# Mutating a minibinder against a Pontibacter sorting domain protein

The target is a secretion system C-terminal sorting domain-containing protein from Pontibacter, or possibly one domain of it.

Target sequence: MIYFSAAKQGKDVLLAWATAMEKDNTGFEVQVSEDGLSFRRLGFVGTQNGNTVLRQEYRYTDRENGKHGTRYYRLKQVDTDGGFEYFTTKAVSFGQVSGYSLKAYPNPFESEVSLELQADQPGRLNVQVLDAMGKVVYTKQYAVEQGLSLEQITLGQSLPKGIYFVRTEMNGTASNFKLLKK

Starting binder, 70 residues: SLSEADRDLLIFYEGVRRNRLRDPAPRPLLIQMFAQAIGIPYSTAKAIERADRERFNREVEEYVERLRAQ

Predicted structure:
Amino acid sequence: MIYFSAAKQGKDVLLAWATAMEKDNTGFEVQVSEDGLSFRRLGFVGTQNGNTVLRQEYRYTDRENGKHGTRYYRLKQVDTDGGFEYFTTKAVSFGQVSGYSLKAYPNPFESEVSLELQADQPGRLNVQVLDAMGKVVYTKQYAVEQGLSLEQITLGQSLPKGIYFVRTEMNGTASNFKLLKK
Amino acid sequence: SLSEADRDLLIFYEGVRRNRLRDPAPRPLLIQMFAQAIGIPYSTAKAIERADRERFNREVEEYVERLRAQ
């Protein structure tokens, strides 16, 4: 195999590959994985010439909806006798990884928590606060600019004392931490 | 000896398990905490959970049991 590539085209992935020669080839099974370990069949691309000494080029488009995270693609070349061979896995990332750092204070808190956010890019910060039983007691989105932001979460005086968990998410990156209500 | 991520996962899992895990609201945080504790990307952990929720739940429970044994 000369090359195997995977490239995003909007929500789709264009897979392209070429062979320098082919012998007793039936075609290629296109496989995909969301974890890089468990692969499933997407489709099959039949050979153009099962036996050739000329370069052959192939394409396949993954048009599945709802792509997210990293998708791993693999080709399984299937020969006429049922033998097969795998080629190098290619990864495509759906979701821009944009870093942010966040500080929360005070901890312990009474009724309010300040979030000091340093964002690498502008975006929407999703914030959830959950109690120790997993009940959501707060949810809000904040529009934030690149750079430093300060947001104040008001949780109210009626929350019981104890441990609370905060989940934050922005631009596909998520973070969590624990707070103590006094 | 337990990391902060391990301690947070243990505390959260015990609270949610006691509540019988019927509410879907805590599931994104559970996935995220497990991913952080075992050192894999959130997207990978979410993909595992989507592919086989029962396997994912078993993996989390086994990991938590190992934490308790320490």

The site includes target strands bearing L130, F165, R167 and A174 to K178, along with loops around M133 and D35. Every structure and binding effect described here is computed by a model rather than measured.

Each candidate makes one binder mutation in the template, meaning the best design so far, and is compared with it.

## N19S

Q: Is N19S a predicted gain or loss for binding?

A: Seemingly a gain. In binder helix 2, asparagine rests against target M133. Serine keeps that contact and adds a hydrogen bond to its backbone, perhaps because the short hydroxyl side chain fits closer, though the pose also shifts. N19S enters the template.

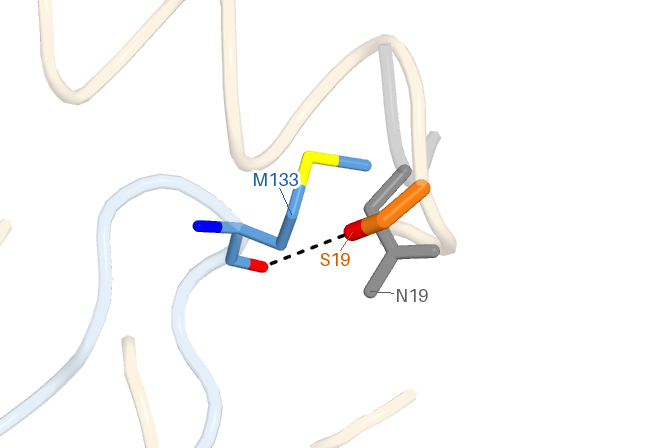
N19S beside target M133, with the old side chain gray, the new one orange and the target blue. Only one of the repeated predictions is pictured each time, with dashes for its possible hydrogen bonds; the discussion ignores those that don't recur across predictions.

## Q32K

Q: Say whether Q32K raises predicted binding.

A: It doesn't; it lowers it sharply. The helix 3 glutamine hydrogen-bonds to the target A174 backbone and lies against target S175 and N176. Lysine leaves no reliable pose, possibly because nearby target R167 repels it.

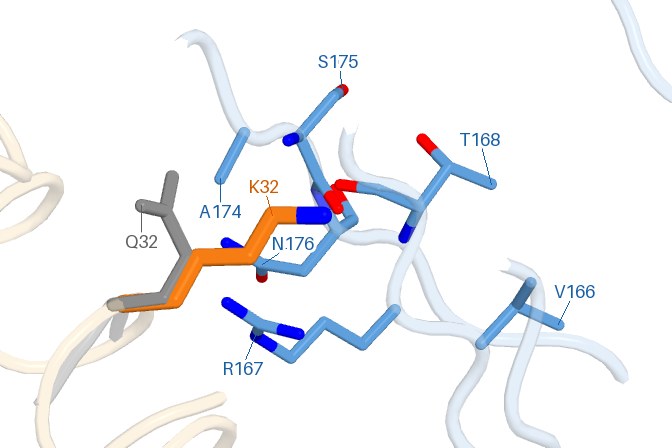
Q32K with target R167, A174, S175 and N176.

## R18A

Q: Does R18A push modelled affinity up or down?

A: Down. Neither side chain at this helix 2 position steadily touches the target. Binder S19 loses its hydrogen bond to target M133, so the effect may be indirect.

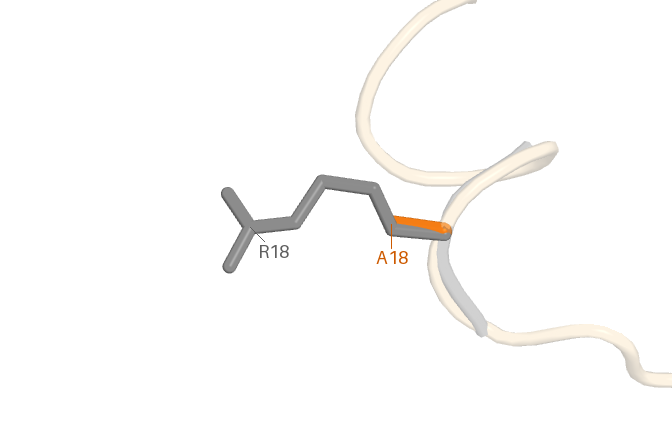
R18A, with no target residue near enough to draw.

## D8F

Q: Predict the consequence of D8F for target engagement.

A: Probably much weaker engagement. The helix 1 aspartate forms a salt bridge with target K178. Phenylalanine is bulky and uncharged, and losing that pairing may be why the binder cannot be placed with confidence.

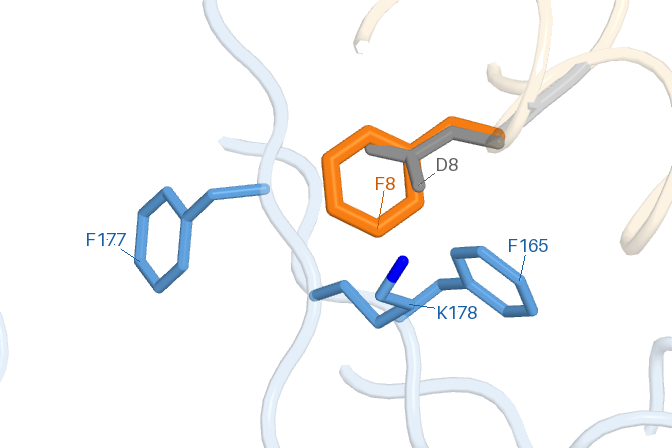
D8F with target F165, F177 and K178.

## I38V

Q: What is the expected affinity change for I38V?

A: None to speak of. Neither residue makes a lasting target contact from this helix 3 position, so trimming one carbon plausibly costs little. The template keeps isoleucine.

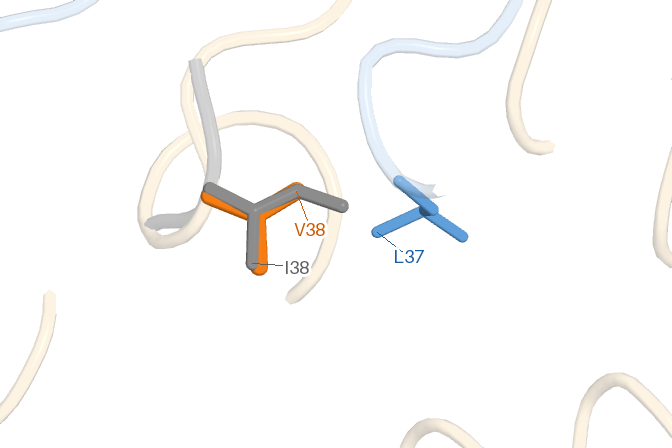
I38V near target L37.

## E59D

Q: Would you expect E59D to be a gain or a loss for binding?

A: Seemingly neither; the prediction is a wash. The helix 5 side chain shortens but keeps its charge, with no steady target contact before or after. Glutamate stays.

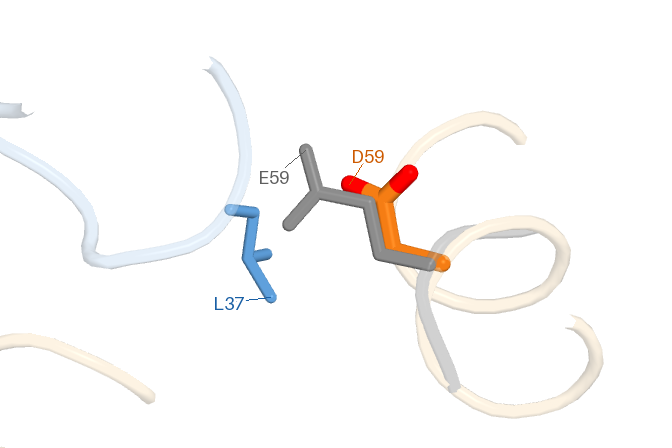
E59D near target L37.

## Y42Q

Q: Say whether Y42Q raises computed binding.

A: It doesn't; it lowers it greatly. The helix 4 tyrosine hydrogen-bonds to target R167 and leans on target A174. Glutamine can also form hydrogen bonds, but presumably lacks the ring's reach and packing surface, and the pose becomes uncertain.

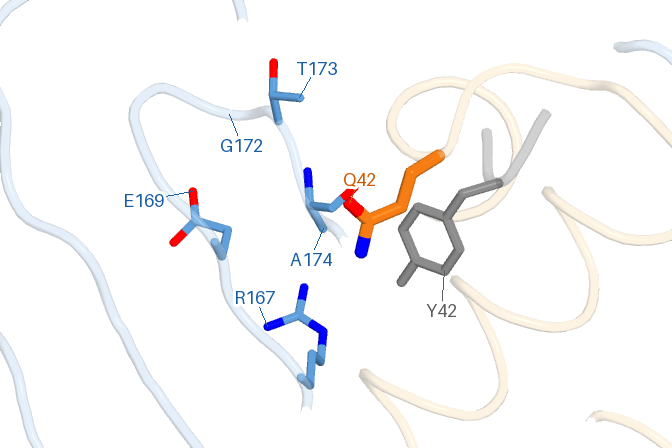
Y42Q with target R167, E169 and A174.

## L29K

Q: In your opinion, does L29K move predicted affinity up or down?

A: Far down. From helix 3, leucine nestles among target L130, F165, R167 and N176. Lysine yields no trustworthy pose, probably because it brings a charge into a largely hydrophobic patch beside an arginine.

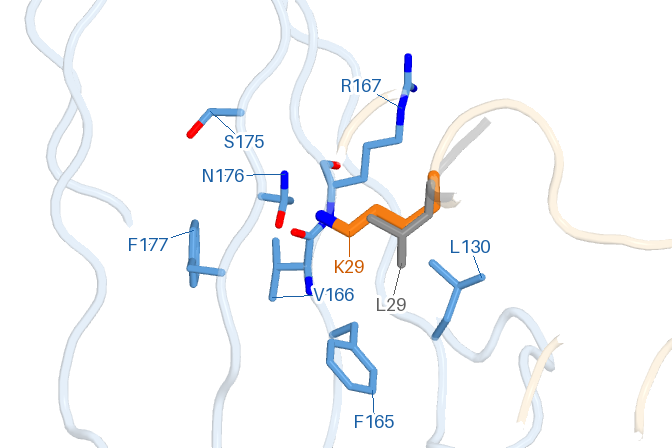
L29K with target L130, F165, R167 and N176.

## F12W

Q: Predict what F12W does to target engagement.

A: It probably weakens it severely. The helix 1 phenylalanine fits against target L130, G134 and F165. Tryptophan is also aromatic, yet no dependable pose emerges, suggesting too little room for its larger ring system.

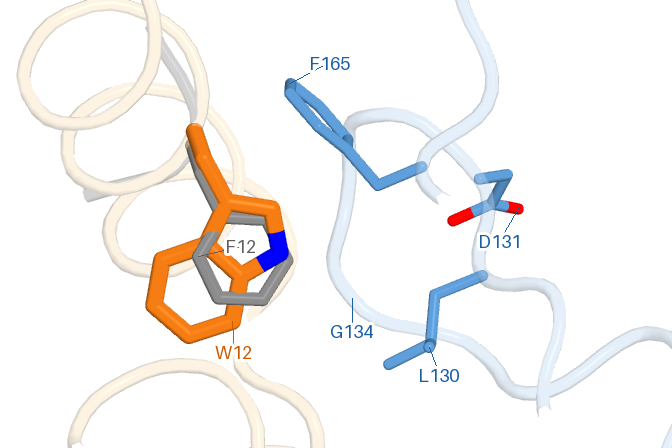
F12W with target L130, G134 and F165.

## Q32R

Q: What affinity change is expected for Q32R?

A: A large decrease. Where glutamine bonds to the target A174 backbone, arginine leaves the binder without a convincing placement. Both positive replacements fare alike, supporting the idea of repulsion by target R167.

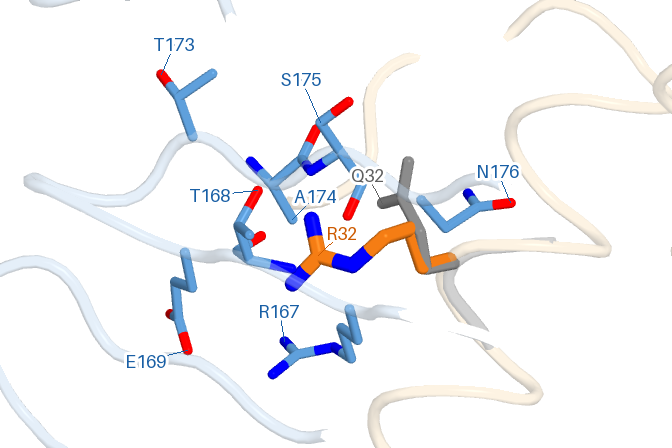
Q32R with target R167, A174 and N176.

## G15K

Q: Is G15K a gain or a loss for modelled binding?

A: Seemingly a heavy loss. The helix 1 glycine only grazes target A132 and M133. With lysine the pose is unreliable, perhaps because a long side chain cannot fit where the helix passes this loop.

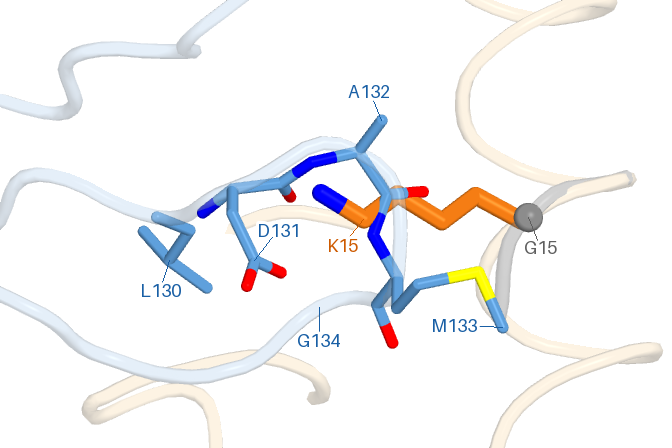
G15K with target A132, M133 and G134.

## L29R

Q: Say whether L29R is predicted to raise binding.

A: It isn't; predicted binding falls steeply. Arginine replaces the leucine seated on target L130 and F165, and no credible pose results. As with lysine, burying a charge is the likely cost.

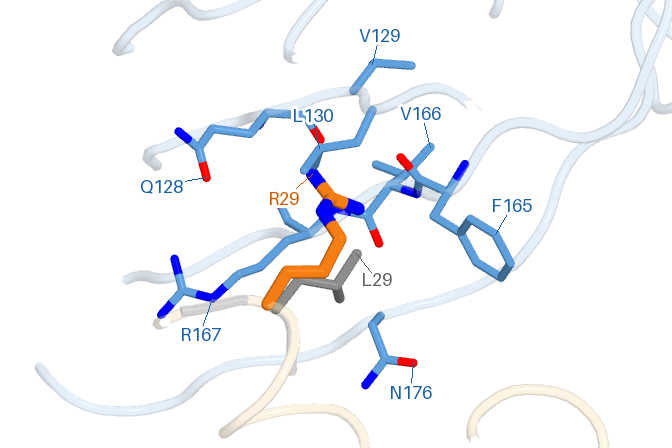
L29R with target L130, F165 and R167.

## P28R

Q: Does P28R send computed affinity up or down?

A: Up. Both residues lie against target R167 from helix 3, so the local contact does not explain the gain. Elsewhere, binder I11, V16 and R20 gain contacts with target K178, M133 and G134 respectively, while binder S19 leaves target M133 and binder F12 leaves target G134. Replacing rigid proline may let the interface settle differently. P28R joins N19S in the template.

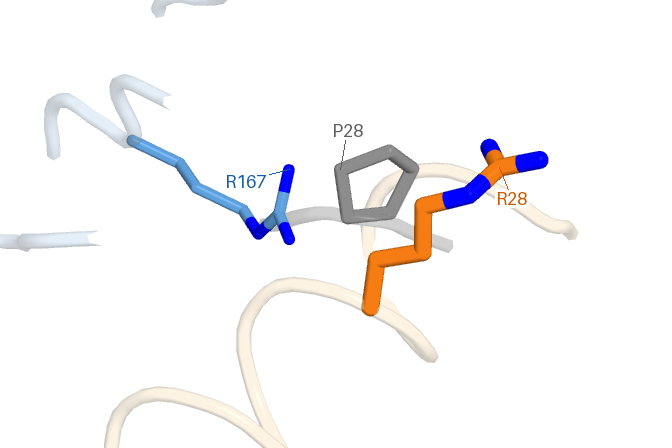
P28R beside target R167.

## Q36E

Q: Predict the effect of Q36E on target engagement.

A: Probably weaker engagement. The helix 3 glutamine hydrogen-bonds to both the backbone and side chain of target N176. Glutamate keeps only the side-chain bond, plausibly because it lacks the amide's donor group. Binder Q32 also changes bonding partners.

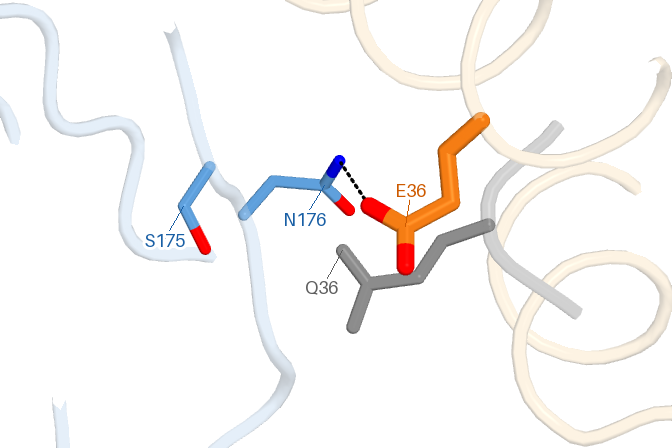
Q36E with target S175 and N176.

## A25Q

Q: What is the expected affinity change for A25Q?

A: A decrease. The helix 3 alanine just brushes target Q128, L130 and V136. Glutamine bonds to target Q128 and rests on target V136, but binder V16 and R20 lose packing against the target's M133 loop, and binder Q32 switches partners. The added bulk may disturb more than it contributes.

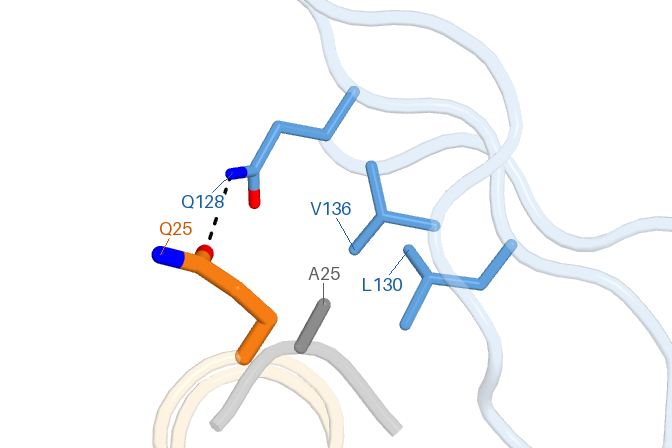
A25Q with target Q128, L130 and V136.

## R20I

Q: In your view, is R20I a predicted gain or loss for binding?

A: Seemingly neither. The helix 2 arginine bonds to the target M133 backbone and touches target G134 and K135. Isoleucine retains only the glycine contact, though a new hydrogen bond from binder R28 to target Q128 may compensate. The template keeps R20.

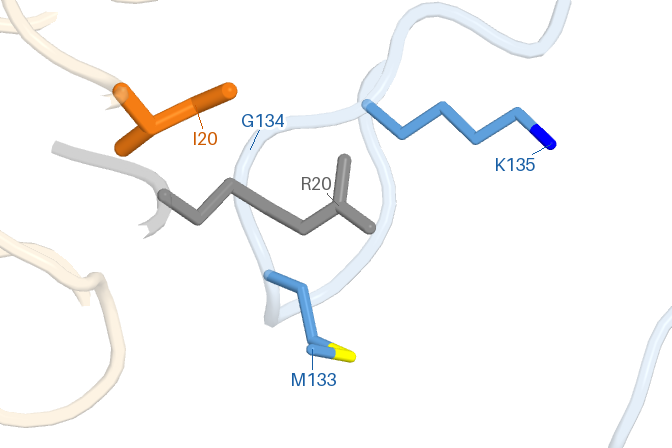
R20I with target M133, G134 and K135.

## Q32D

Q: Say whether Q32D raises modelled binding.

A: It does. Aspartate gives up glutamine's bond to the target A174 backbone, but forms a salt bridge with target R167 and a hydrogen bond to target N176. Charge complementarity would explain both this gain and the losses with lysine and arginine. Q32D is carried forward.

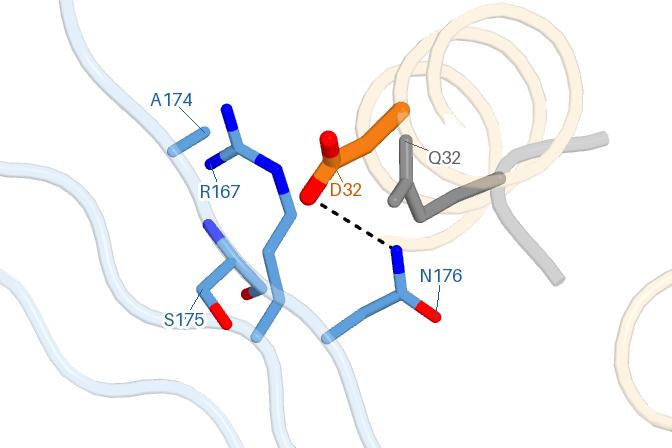
Q32D with target R167, A174 and N176.

## S43E

Q: Does S43E push predicted affinity up or down?

A: Neither direction, it seems. The helix 4 serine lightly touches target G172, whereas glutamate sits near the like charge of target E169. The pose shifts: binder V16 gains a backbone hydrogen bond with target A132, while contacts with target Y72 and D35 disappear. These changes may cancel. Serine stays.

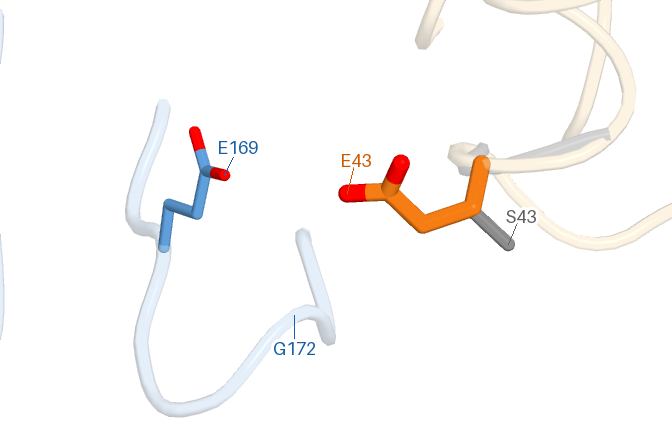
S43E with target E169 and G172.

## N19S+P28R+Q32D

The best design carries these three mutations and is predicted to bind far better than the start, with a confidently modelled interface.

Final sequence: SLSEADRDLLIFYEGVRRSRLRDPAPRRLLIDMFAQAIGIPYSTAKAIERADRERFNREVEEYVERLRAQ

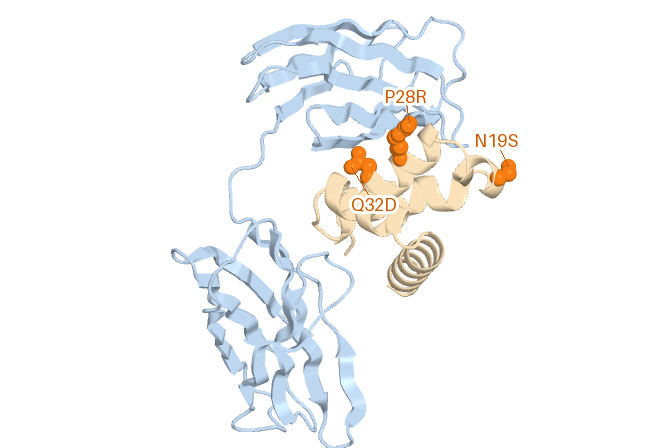
The final complex, with the target pale blue, the binder pale orange and the N19S+P28R+Q32D side chains as orange spheres.

## What this target wants from a binder

The predictions favor a hydrophobic center, with binder I11, F12, L29 and M33 gathered on target F165. Around it they favor acidic residues at binder positions 8 and 32, facing target K178 and R167, a tyrosine at 42 reaching target R167, and a glutamine at 36 bonding to target N176. Binder S19 and R28 are also favored, for less certain reasons, since the serine's new bond does not persist and the arginine seems to act indirectly.

The predictions disfavor positive charge at binder positions 29 and 32, and the larger side chains tried at 8, 12, 15 and 25. They tolerate the mutations tried at 20, 38, 43 and 59, but favor keeping binder R18 over alanine even though it makes no steady target contact.